# Reading a Mixed Surface: Mutations on a Minibinder for a MobB Domain

How does a small protein hold a surface that is greasy in one place and charged in the next? The target here is a molybdopterin-guanine dinucleotide biosynthesis protein B (MobB) domain-containing protein from Bacteroidota. Its site sets nonpolar side chains beside acids, bases and a proline-containing loop, so a binder must bury some surface while matching charge and polarity nearby.

Target sequence: MKIPAENKTIQIPHLLLIAGNGRNVGKTTLACKIIARFANKTEVIGLKITPHFHPVNEADVVFKTDNFVIVNERQISSKDSSLMLQAGAKKVFFVMAQREVFYEAVEKLLQLLPDNLIVCESGGLHDWVTPGLFFMVKRTGEDIVKTDLLTHYPIIVNNDGQNFDFNINRLDFCDRQIIIKN

The binder is a 66-residue minibinder. Starting design: QLDLSPDEQYELLYGGEPNDDETDEAMIRRFAERQGASPEEEAELAAMPAYDRFLAMYAWALSAAQ

Predicted complex (target, then binder):
């Protein structure tokens, strides 16, 4: 069973989850802006989860199984996880996991993390967890092609190449929960 | 090794970025077609743990590119 029953997802109210309608829609840019907004107010954890593997520095690996690898991102580079670190995240984890084991990887990761605000970029985590907020980024005017994401009722955030159409100043983190204030 | 961008790695291994809905089996098939792996070699890759498989495919593709 790859997707849990409706009421068995892990509830993570301190998680802001960002998925995209496709490649290069601005997911990492939005994540970094949100991290920067909160970095001087609270310790923020950045998280990138991908089903696609890349070589990593073995010294940065914090946990590894046959099916997934958790990396504490420490390198300065153009990688999405490194950009989150440069945006001011206190720590950033990069997780490489086959989709069917995202749940196992997240459970292990949660054992490693305090209840800090987590800003996460992942195209598949929504099937396994219930985040505090869920954003779907797309280009302005683009048809939604990732219709599966819609069944999780994301907030749609349009990127016109200059600006996002969501005001991130509306975000607030209180009582270990990421929320939208009026 | 660690100098290639994700896009460069995808081009080397698969001839382009994978679609979000491609399975591990489909990805291994794309690798095998691109790199000329036999059906037996493809099956050996499929039996490996996922990260070990990635490292083996990456080492293979780097060697073939020389």
């Amino acid at each position: 069973m790859k997707i849990p029953a409706e009421n068995k997802t892990i509830q993570i109210p301190h998680l802001l989850l960002i998925a995209g309608n496709g490649r290069n829609v601005g997911k990492t840019t939005l994540a970094c802006k949100i991290i920067a907004r909160f970095a001087n107010k609270t310790e923020v954890i950045g998280l990138k989860i991908t089903p696609h593997f890349h070589p990593v520095n073995e010294a940065d690996v914090v946990f590894k199984t046959d099916n997934f690898v958790i990396v504490n991102e420490r390198q300065i580079s153009s990688k999405d996880s490194s950009l989150m670190l440069q945006a001011g995240a206190k720590k950033v984890f990069f997780v490489m996991a086959q989709r069917e084991v995202f749940y196992e990887a997240v459970e292990k990761l949660l054992q490693l993390l305090p209840d800090n605000l987590i800003v996460c970029e992942s195209g598949g985590l929504h099937d396994w967890v219930t985040p505090g907020l869920f954003f779907m980024v797309k280009r302005t005017g683009e048809d939604i092609v990732k219709t599966d994401l819609l069944t999780h009722y994301p907030i749609i955030v349009n990127n016109d190449g200059q600006n996002f159409d969501f005001n991130i100043n509306r975000l607030d983190f209180c009582d270990r929960q990421i929320i939208i204030k009026n | 090794q660690l100098d290639l961008s994700p896009d460069e790695q995808y081009e080397l291994l698969y001839g382009g970025e994978p679609n979000d809905d491609e399975t591990d089996e489909a990805m291994i098939r794309r690798f095998a077609e691109r790199q000329g792996a036999s059906p037996e070699e493809e099956a050996e890759l499929a039996a490996m743990p996922a990260y070990d498989r990635f490292l083996a495919m990456y080492a293979w593709a780097l060697s073939a590119a020389q």

On the target, F53, V56, V69 and M96 offer nonpolar surface, with K64 and D66 close by. R23, Q98, R99 and E100 add polar and charged groups. The binder's helix 4 brings Y51 and F54 to the nonpolar part, while its helix 2 runs near target Q98 and E100.

Every structure and every binding outcome below comes from a computer model, not from an experiment. Each variant carries one new mutation on the current lead, which at first is the starting design.

## Y51R

Q: In what direction, if any, would Y51R, in the binder's helix 4, move binding to the target?

A: Downward, by the model's prediction, and the current lead stays. Y51 packs against target F53, K64, V69 and M96. With R51, the model no longer settles on a reliable placement, so any new contacts are unknown. The likely cost is the tyrosine's aromatic ring, which arginine cannot replace.

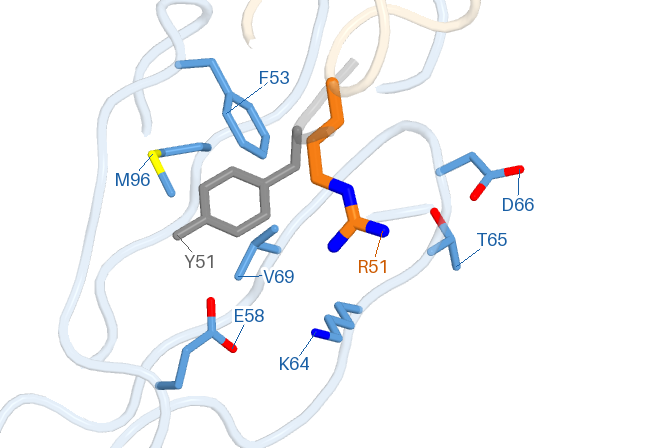
Y51R in close-up, with the old side chain gray, the new one orange and target residues F53, E58, K64, T65, D66, V69 and M96 blue. Each close-up shows one of several predicted models, with close polar atoms joined by dashes; only those that persist from model to model count as bonds in the text.

## E17Q

Q: Kindly let me know what you would expect E17Q, in a binder loop, to do to the strength of binding, if anything.

A: Probably nothing; predicted binding is about the same, and the lead is unchanged. E17 forms a salt bridge with target R23, whereas Q17 has no lasting contact with the target. Elsewhere, binder D52 gains a salt bridge with target K64 and Y10 gains a hydrogen bond to H52, while P18 loses its contact with H52. The gains may offset the lost charge pair.

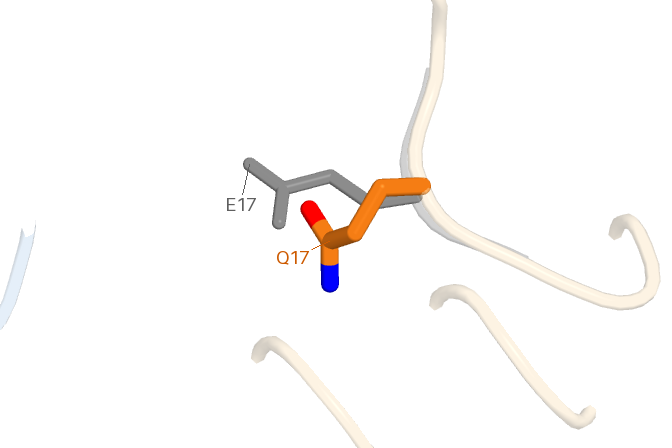
E17Q in close-up, with the old binder laid onto the new pose and no target residue close enough to be drawn.

## E17R

Q: If the binder carried E17R, a reversal of charge at that same loop position, would its binding to the target get stronger?

A: No, binding is predicted to stay about the same, so E17 remains in the lead. The salt bridge with target R23 gives way to a positive charge near two others, target R23 and K48, although R17 still touches R23. Since neither losing nor reversing the charge changes the prediction much, this salt bridge probably contributes little overall.

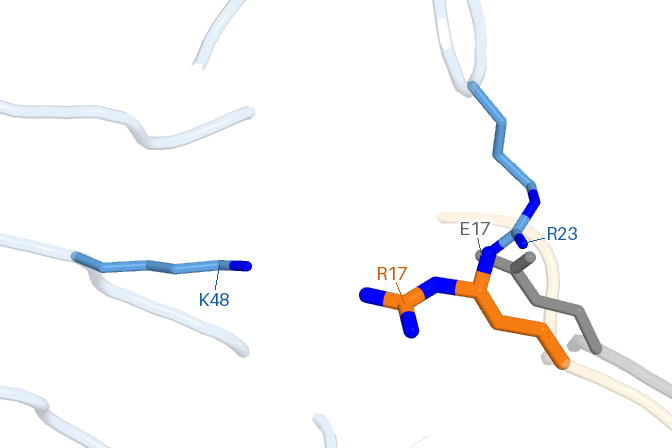
E17R in close-up, with target residues R23 and K48.

## Y58F

Q: If Y58F went into the binder, near the end of helix 4, would the complex with the target be more or less stable?

A: About equally stable, as modelled, and the lead keeps Y58. Both tyrosine and phenylalanine rest against target P55. The mutation removes only a hydroxyl group, and Y58 makes no hydrogen bond to the target, so the ring is probably the part that matters in this contact.

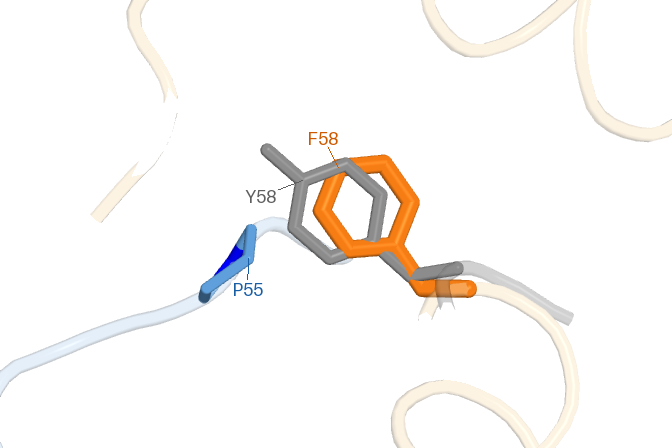
Y58F in close-up, with target residue P55.

## Y51K

Q: For my report I need a short answer, if you would be so kind: what is the expected effect of Y51K on binding?

A: Expected to diminish binding, and the mutation is not carried forward. Y51's contacts with target F53, K64, V69 and M96 are again replaced by a placement the model cannot pin down. Lysine, like arginine, is flexible and charged and has no ring to lay against the nonpolar residues, which probably explains the loss.

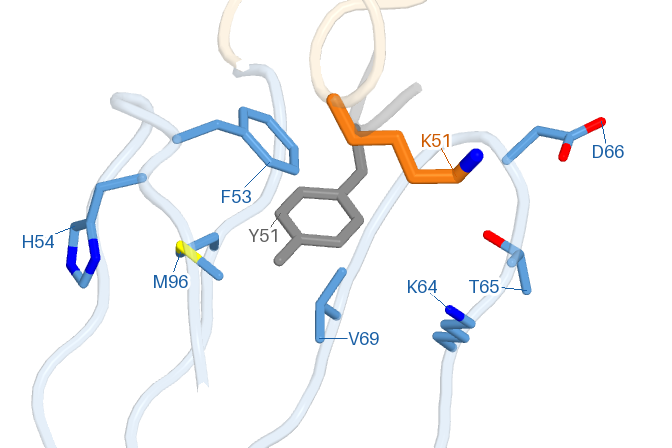
Y51K in close-up, with target residues F53, H54, K64, T65, D66, V69 and M96.

## F54R

Q: Should F54R, three positions after Y51 in the binder's helix 4, be avoided?

A: Yes, predicted binding drops, and the lead keeps F54. That phenylalanine packs against target F53, H54 and P55. For R54 the model gives no dependable arrangement. A charged, flexible chain is probably a poor substitute for a compact nonpolar ring here.

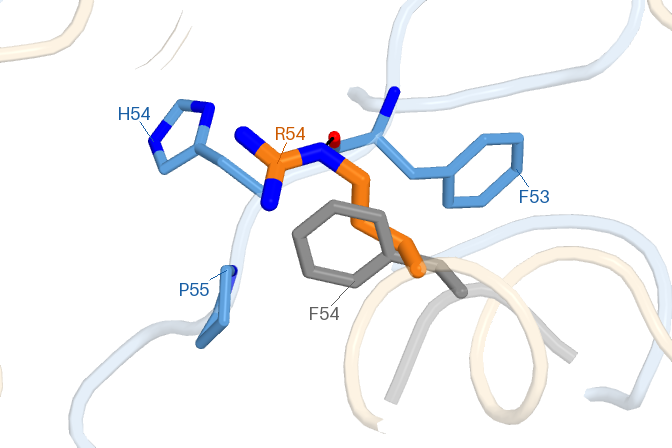
F54R in close-up, with target residues F53, H54 and P55.

## L2V

Q: In what direction, if any, would L2V, in the loop at the binder's start, move binding to the target?

A: No direction; it stays put in the model's ranking, and so does the lead. L2 rests on target P55, but the shorter V2 makes no lasting contact. Losing this touch costs little in the prediction, perhaps because other binder residues, F54 and Y58 among them, also cover P55.

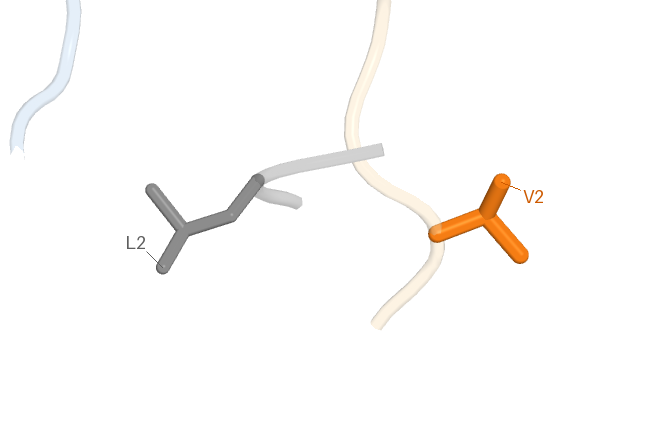
L2V in close-up, with the old binder laid onto the new pose and no target residue close enough to be drawn.

## A50L

Q: Kindly let me know what you would expect A50L, at the start of helix 4, to do to the strength of binding, if anything.

A: Probably nothing, according to the prediction, and A50 stays in the lead. Alanine touches target F53 and Q98, and its backbone hydrogen-bonds with the backbone of D66. Leucine keeps all of this and adds a contact with target N67. The extra nonpolar bulk fits, but touching a polar asparagine probably earns little.

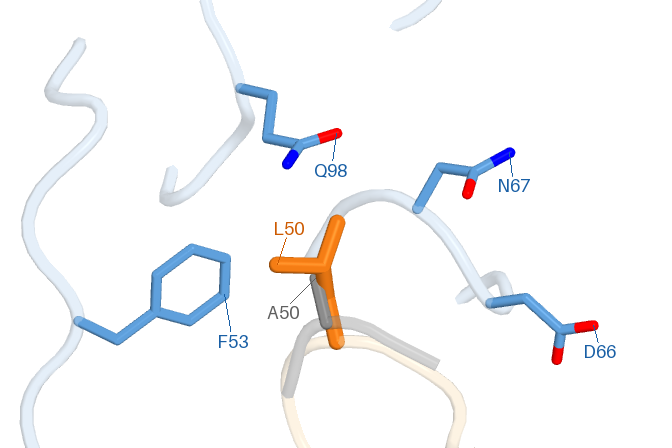
A50L in close-up, with target residues F53, D66, N67 and Q98.

## Y51L

Q: If the binder carried Y51L, would its binding to the target get stronger?

A: No, it would weaken instead, the model predicts, and Y51 is retained. Leucine is nonpolar and uncharged, yet the model still finds no trustworthy placement to stand in for tyrosine's contacts with target F53, K64, V69 and M96. With arginine, lysine and leucine all falling short, the shared loss is the aromatic ring, so greasiness alone is probably not enough.

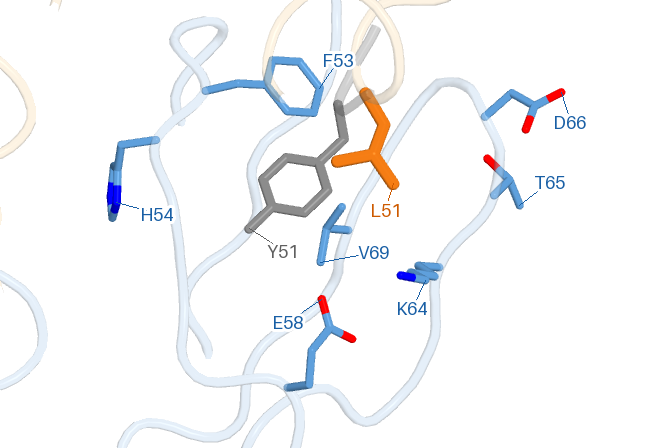
Y51L in close-up, with target residues F53, H54, E58, K64, T65, D66 and V69.

## D24T

Q: If D24T went into the binder's helix 2, would the complex with the target be more or less stable?

A: More stable, by a large predicted margin, so D24T joins the current lead. D24 hydrogen-bonds to target Q98 but sits near E100, another negative charge. T24 keeps the bond to Q98 and adds hydrogen bonds to E100 from both its side chain and its backbone. Relief from the like charges is a likely reason. Other contacts shift too: binder D7 now pairs with target R23, while E17 lets go of it.

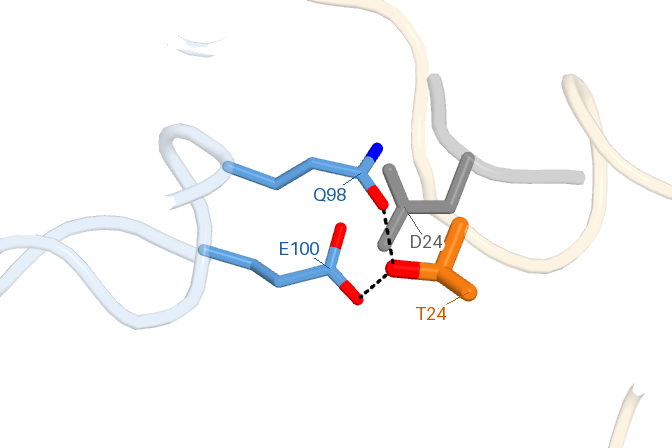
D24T in close-up, with target residues Q98 and E100.

## F54W

Q: For my report I need a short answer, if you would be so kind: what is the expected effect of F54W on binding?

A: Expected to diminish binding, and by a lot; the lead, now with T24, keeps F54. This is puzzling from the contacts alone. W54 still packs against target F53, H54 and P55, and even gains a hydrogen bond to the backbone of F53. Y58 does lose its contact with P55. Tryptophan's larger size may disturb the fit, but the contacts do not account for so large a drop.

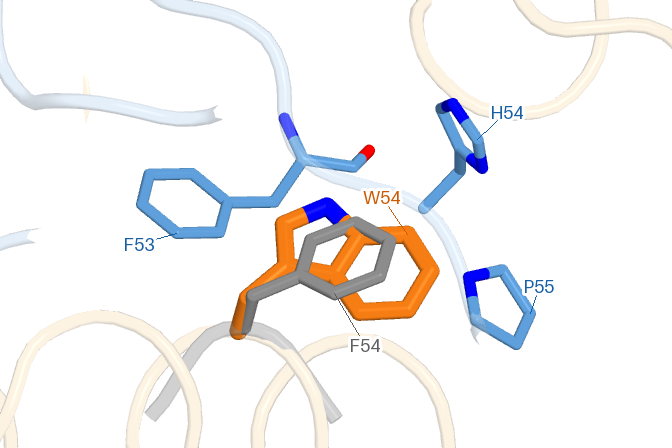
F54W in close-up, with target residues F53, H54 and P55.

## D7E

Q: Should D7E, in helix 1, be avoided?

A: Not necessarily; it's neutral in the prediction, and D7 remains. In the current lead, D7 forms a salt bridge with target R23. E7 has the same charge on a longer side chain, but only grazes R23 and N24. That weaker contact makes little predicted difference, so this charge pair is probably not decisive.

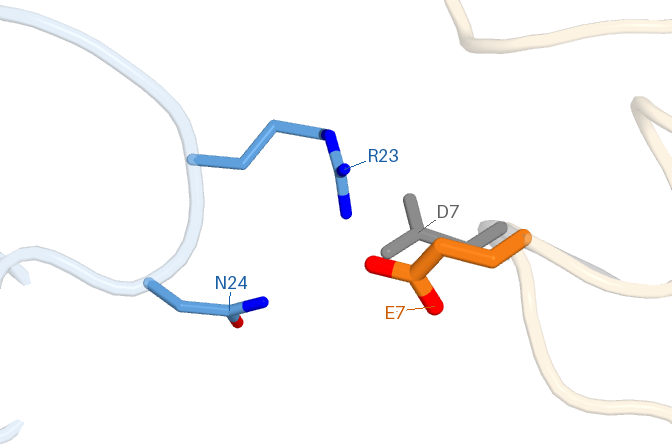
D7E in close-up, with target residues R23 and N24.

## D52W

Q: In what direction, if any, would D52W, in helix 4 between Y51 and R53, move binding to the target?

A: Downward, and far so in the model's ranking; the mutation is dropped. D52 has only a marginal contact with target K64, and W52 has no lasting one. The large nonpolar ring probably suits this position poorly, but the few contacts that change do not explain the size of the loss.

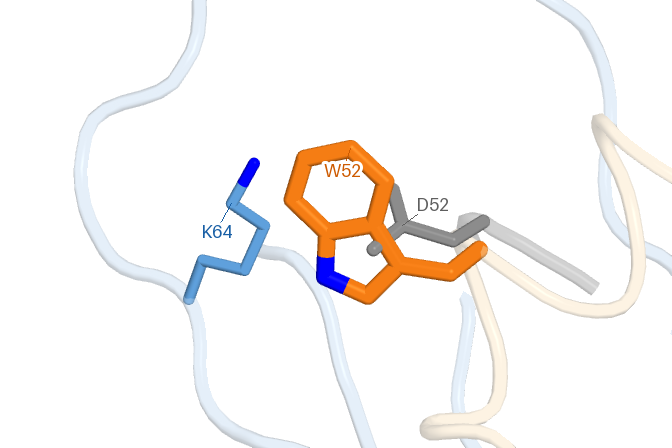
D52W in close-up, with target residue K64.

## F54E

Q: Kindly let me know what you would expect F54E to do to the strength of binding, if anything.

A: Probably weaken it, with a large predicted loss, and F54 stays. The phenylalanine's packing against target F53, H54 and P55 is replaced by an arrangement the model cannot place with confidence. Putting a negative charge where a nonpolar ring packed against the target is the likely problem.

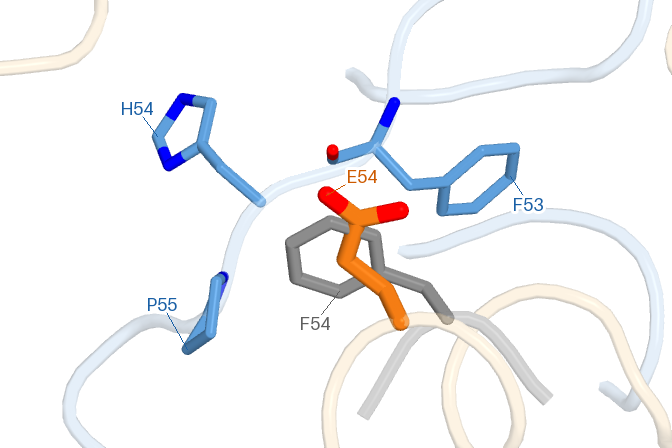
F54E in close-up, with target residues F53, H54 and P55.

## E22R

Q: If the binder carried E22R, in the loop leading into helix 2, would its binding to the target get stronger?

A: No, binding would stay about the same, as predicted, and E22 is kept. E22 is only marginally in touch with target Q98 and E100, and R22 makes no stable contact. Even a full reversal of charge probably matters little where the side chain hardly engages the target.

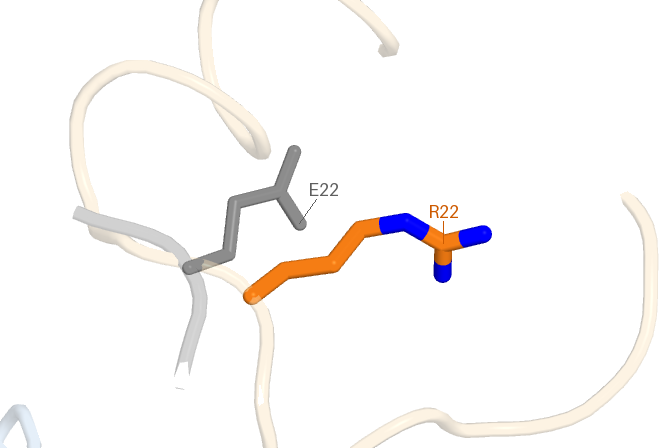
E22R in close-up, with no target residue close enough to be drawn.

## M27K

Q: If M27K went into the binder, about one helical turn on from T24, would the complex with the target be more or less stable?

A: More stable, the model predicts, by a clear margin, and M27K joins T24 in the current lead. M27 packs against target Q98. K27 instead hydrogen-bonds to H52 and to the backbone of P51. A polar, charged chain probably suits these partners better than methionine does. Around it, binder R53 gains a hydrogen bond to Q98, while T24 gives up its own.

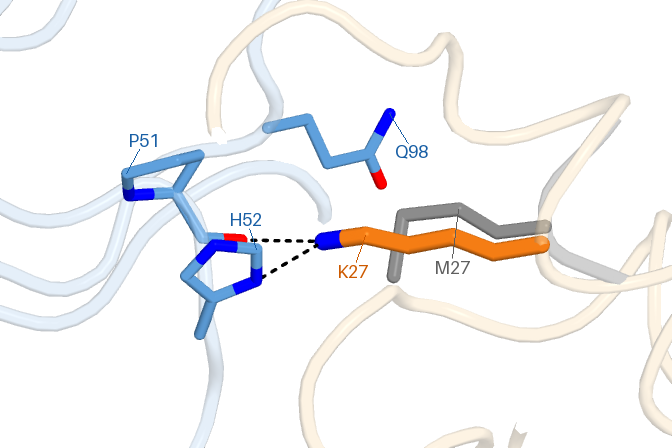
M27K in close-up, with target residues P51, H52 and Q98.

## P49D

Q: For my report I need a short answer, if you would be so kind: what is the expected effect of P49D, in the loop before helix 4, on binding?

A: Expected to have no effect to speak of, so P49 stays. Both residues pack against target D66, but D49 brings a second negative charge close to it. K27 also gains a hydrogen bond to target Q98, while R53 loses one. The like charges probably hurt, yet any cost seems to be balanced elsewhere.

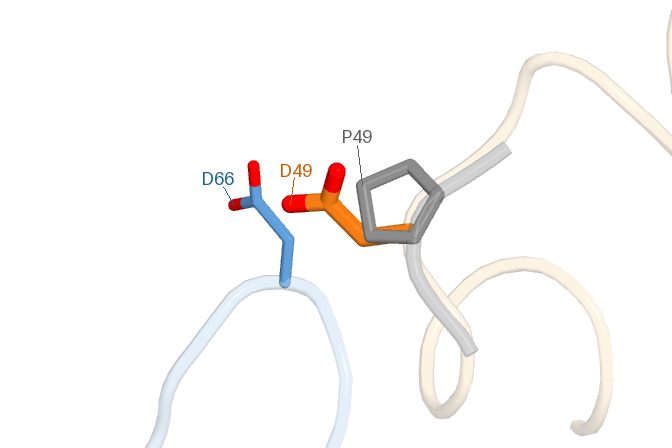
P49D in close-up, with target residue D66.

## The best design

The best predicted design is the starting sequence with D24T and M27K, and it ranks far above the start.

Final design: QLDLSPDEQYELLYGGEPNDDETTEAKIRRFAERQGASPEEEAELAAMPAYDRFLAMYAWALSAAQ

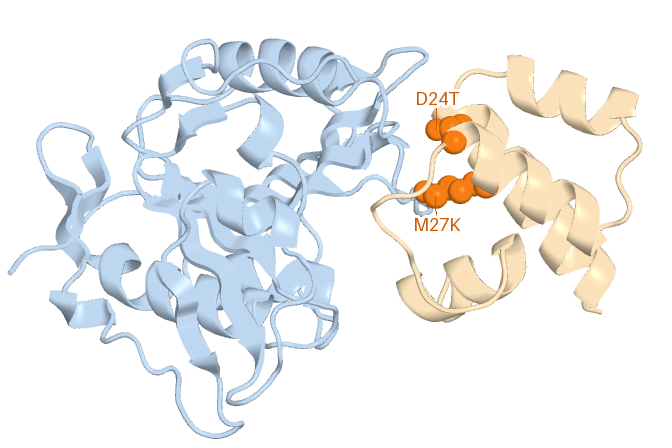
The whole final complex, with the target pale blue, the binder pale orange and the side chains that differ from the start shown as orange spheres.

## What this target wants from a binder

The predictions favor an aromatic anchor in helix 4. At position 51, tyrosine outranks arginine, lysine and leucine against target F53, K64, V69 and M96. At position 54, phenylalanine outranks both charged replacements and the larger tryptophan, so ring size seems to matter as well as nonpolar character.

Helix 2 favors polar side chains matched to their neighbors. Threonine at 24 suits target E100 better than aspartate does, and lysine at 27 finds partners in H52 and the P51 backbone. Each rests on a single substitution, so other residues might do as well or better.

Positions 2, 7, 17, 22, 49, 50 and 58 tolerate the mutations tried, which suggests that no single contact there is decisive. What the predictions advise against is charge at 51 or 54, an acid at 24 facing E100, and tryptophan at 52 or 54, though the reason for tryptophan's large penalty remains unclear.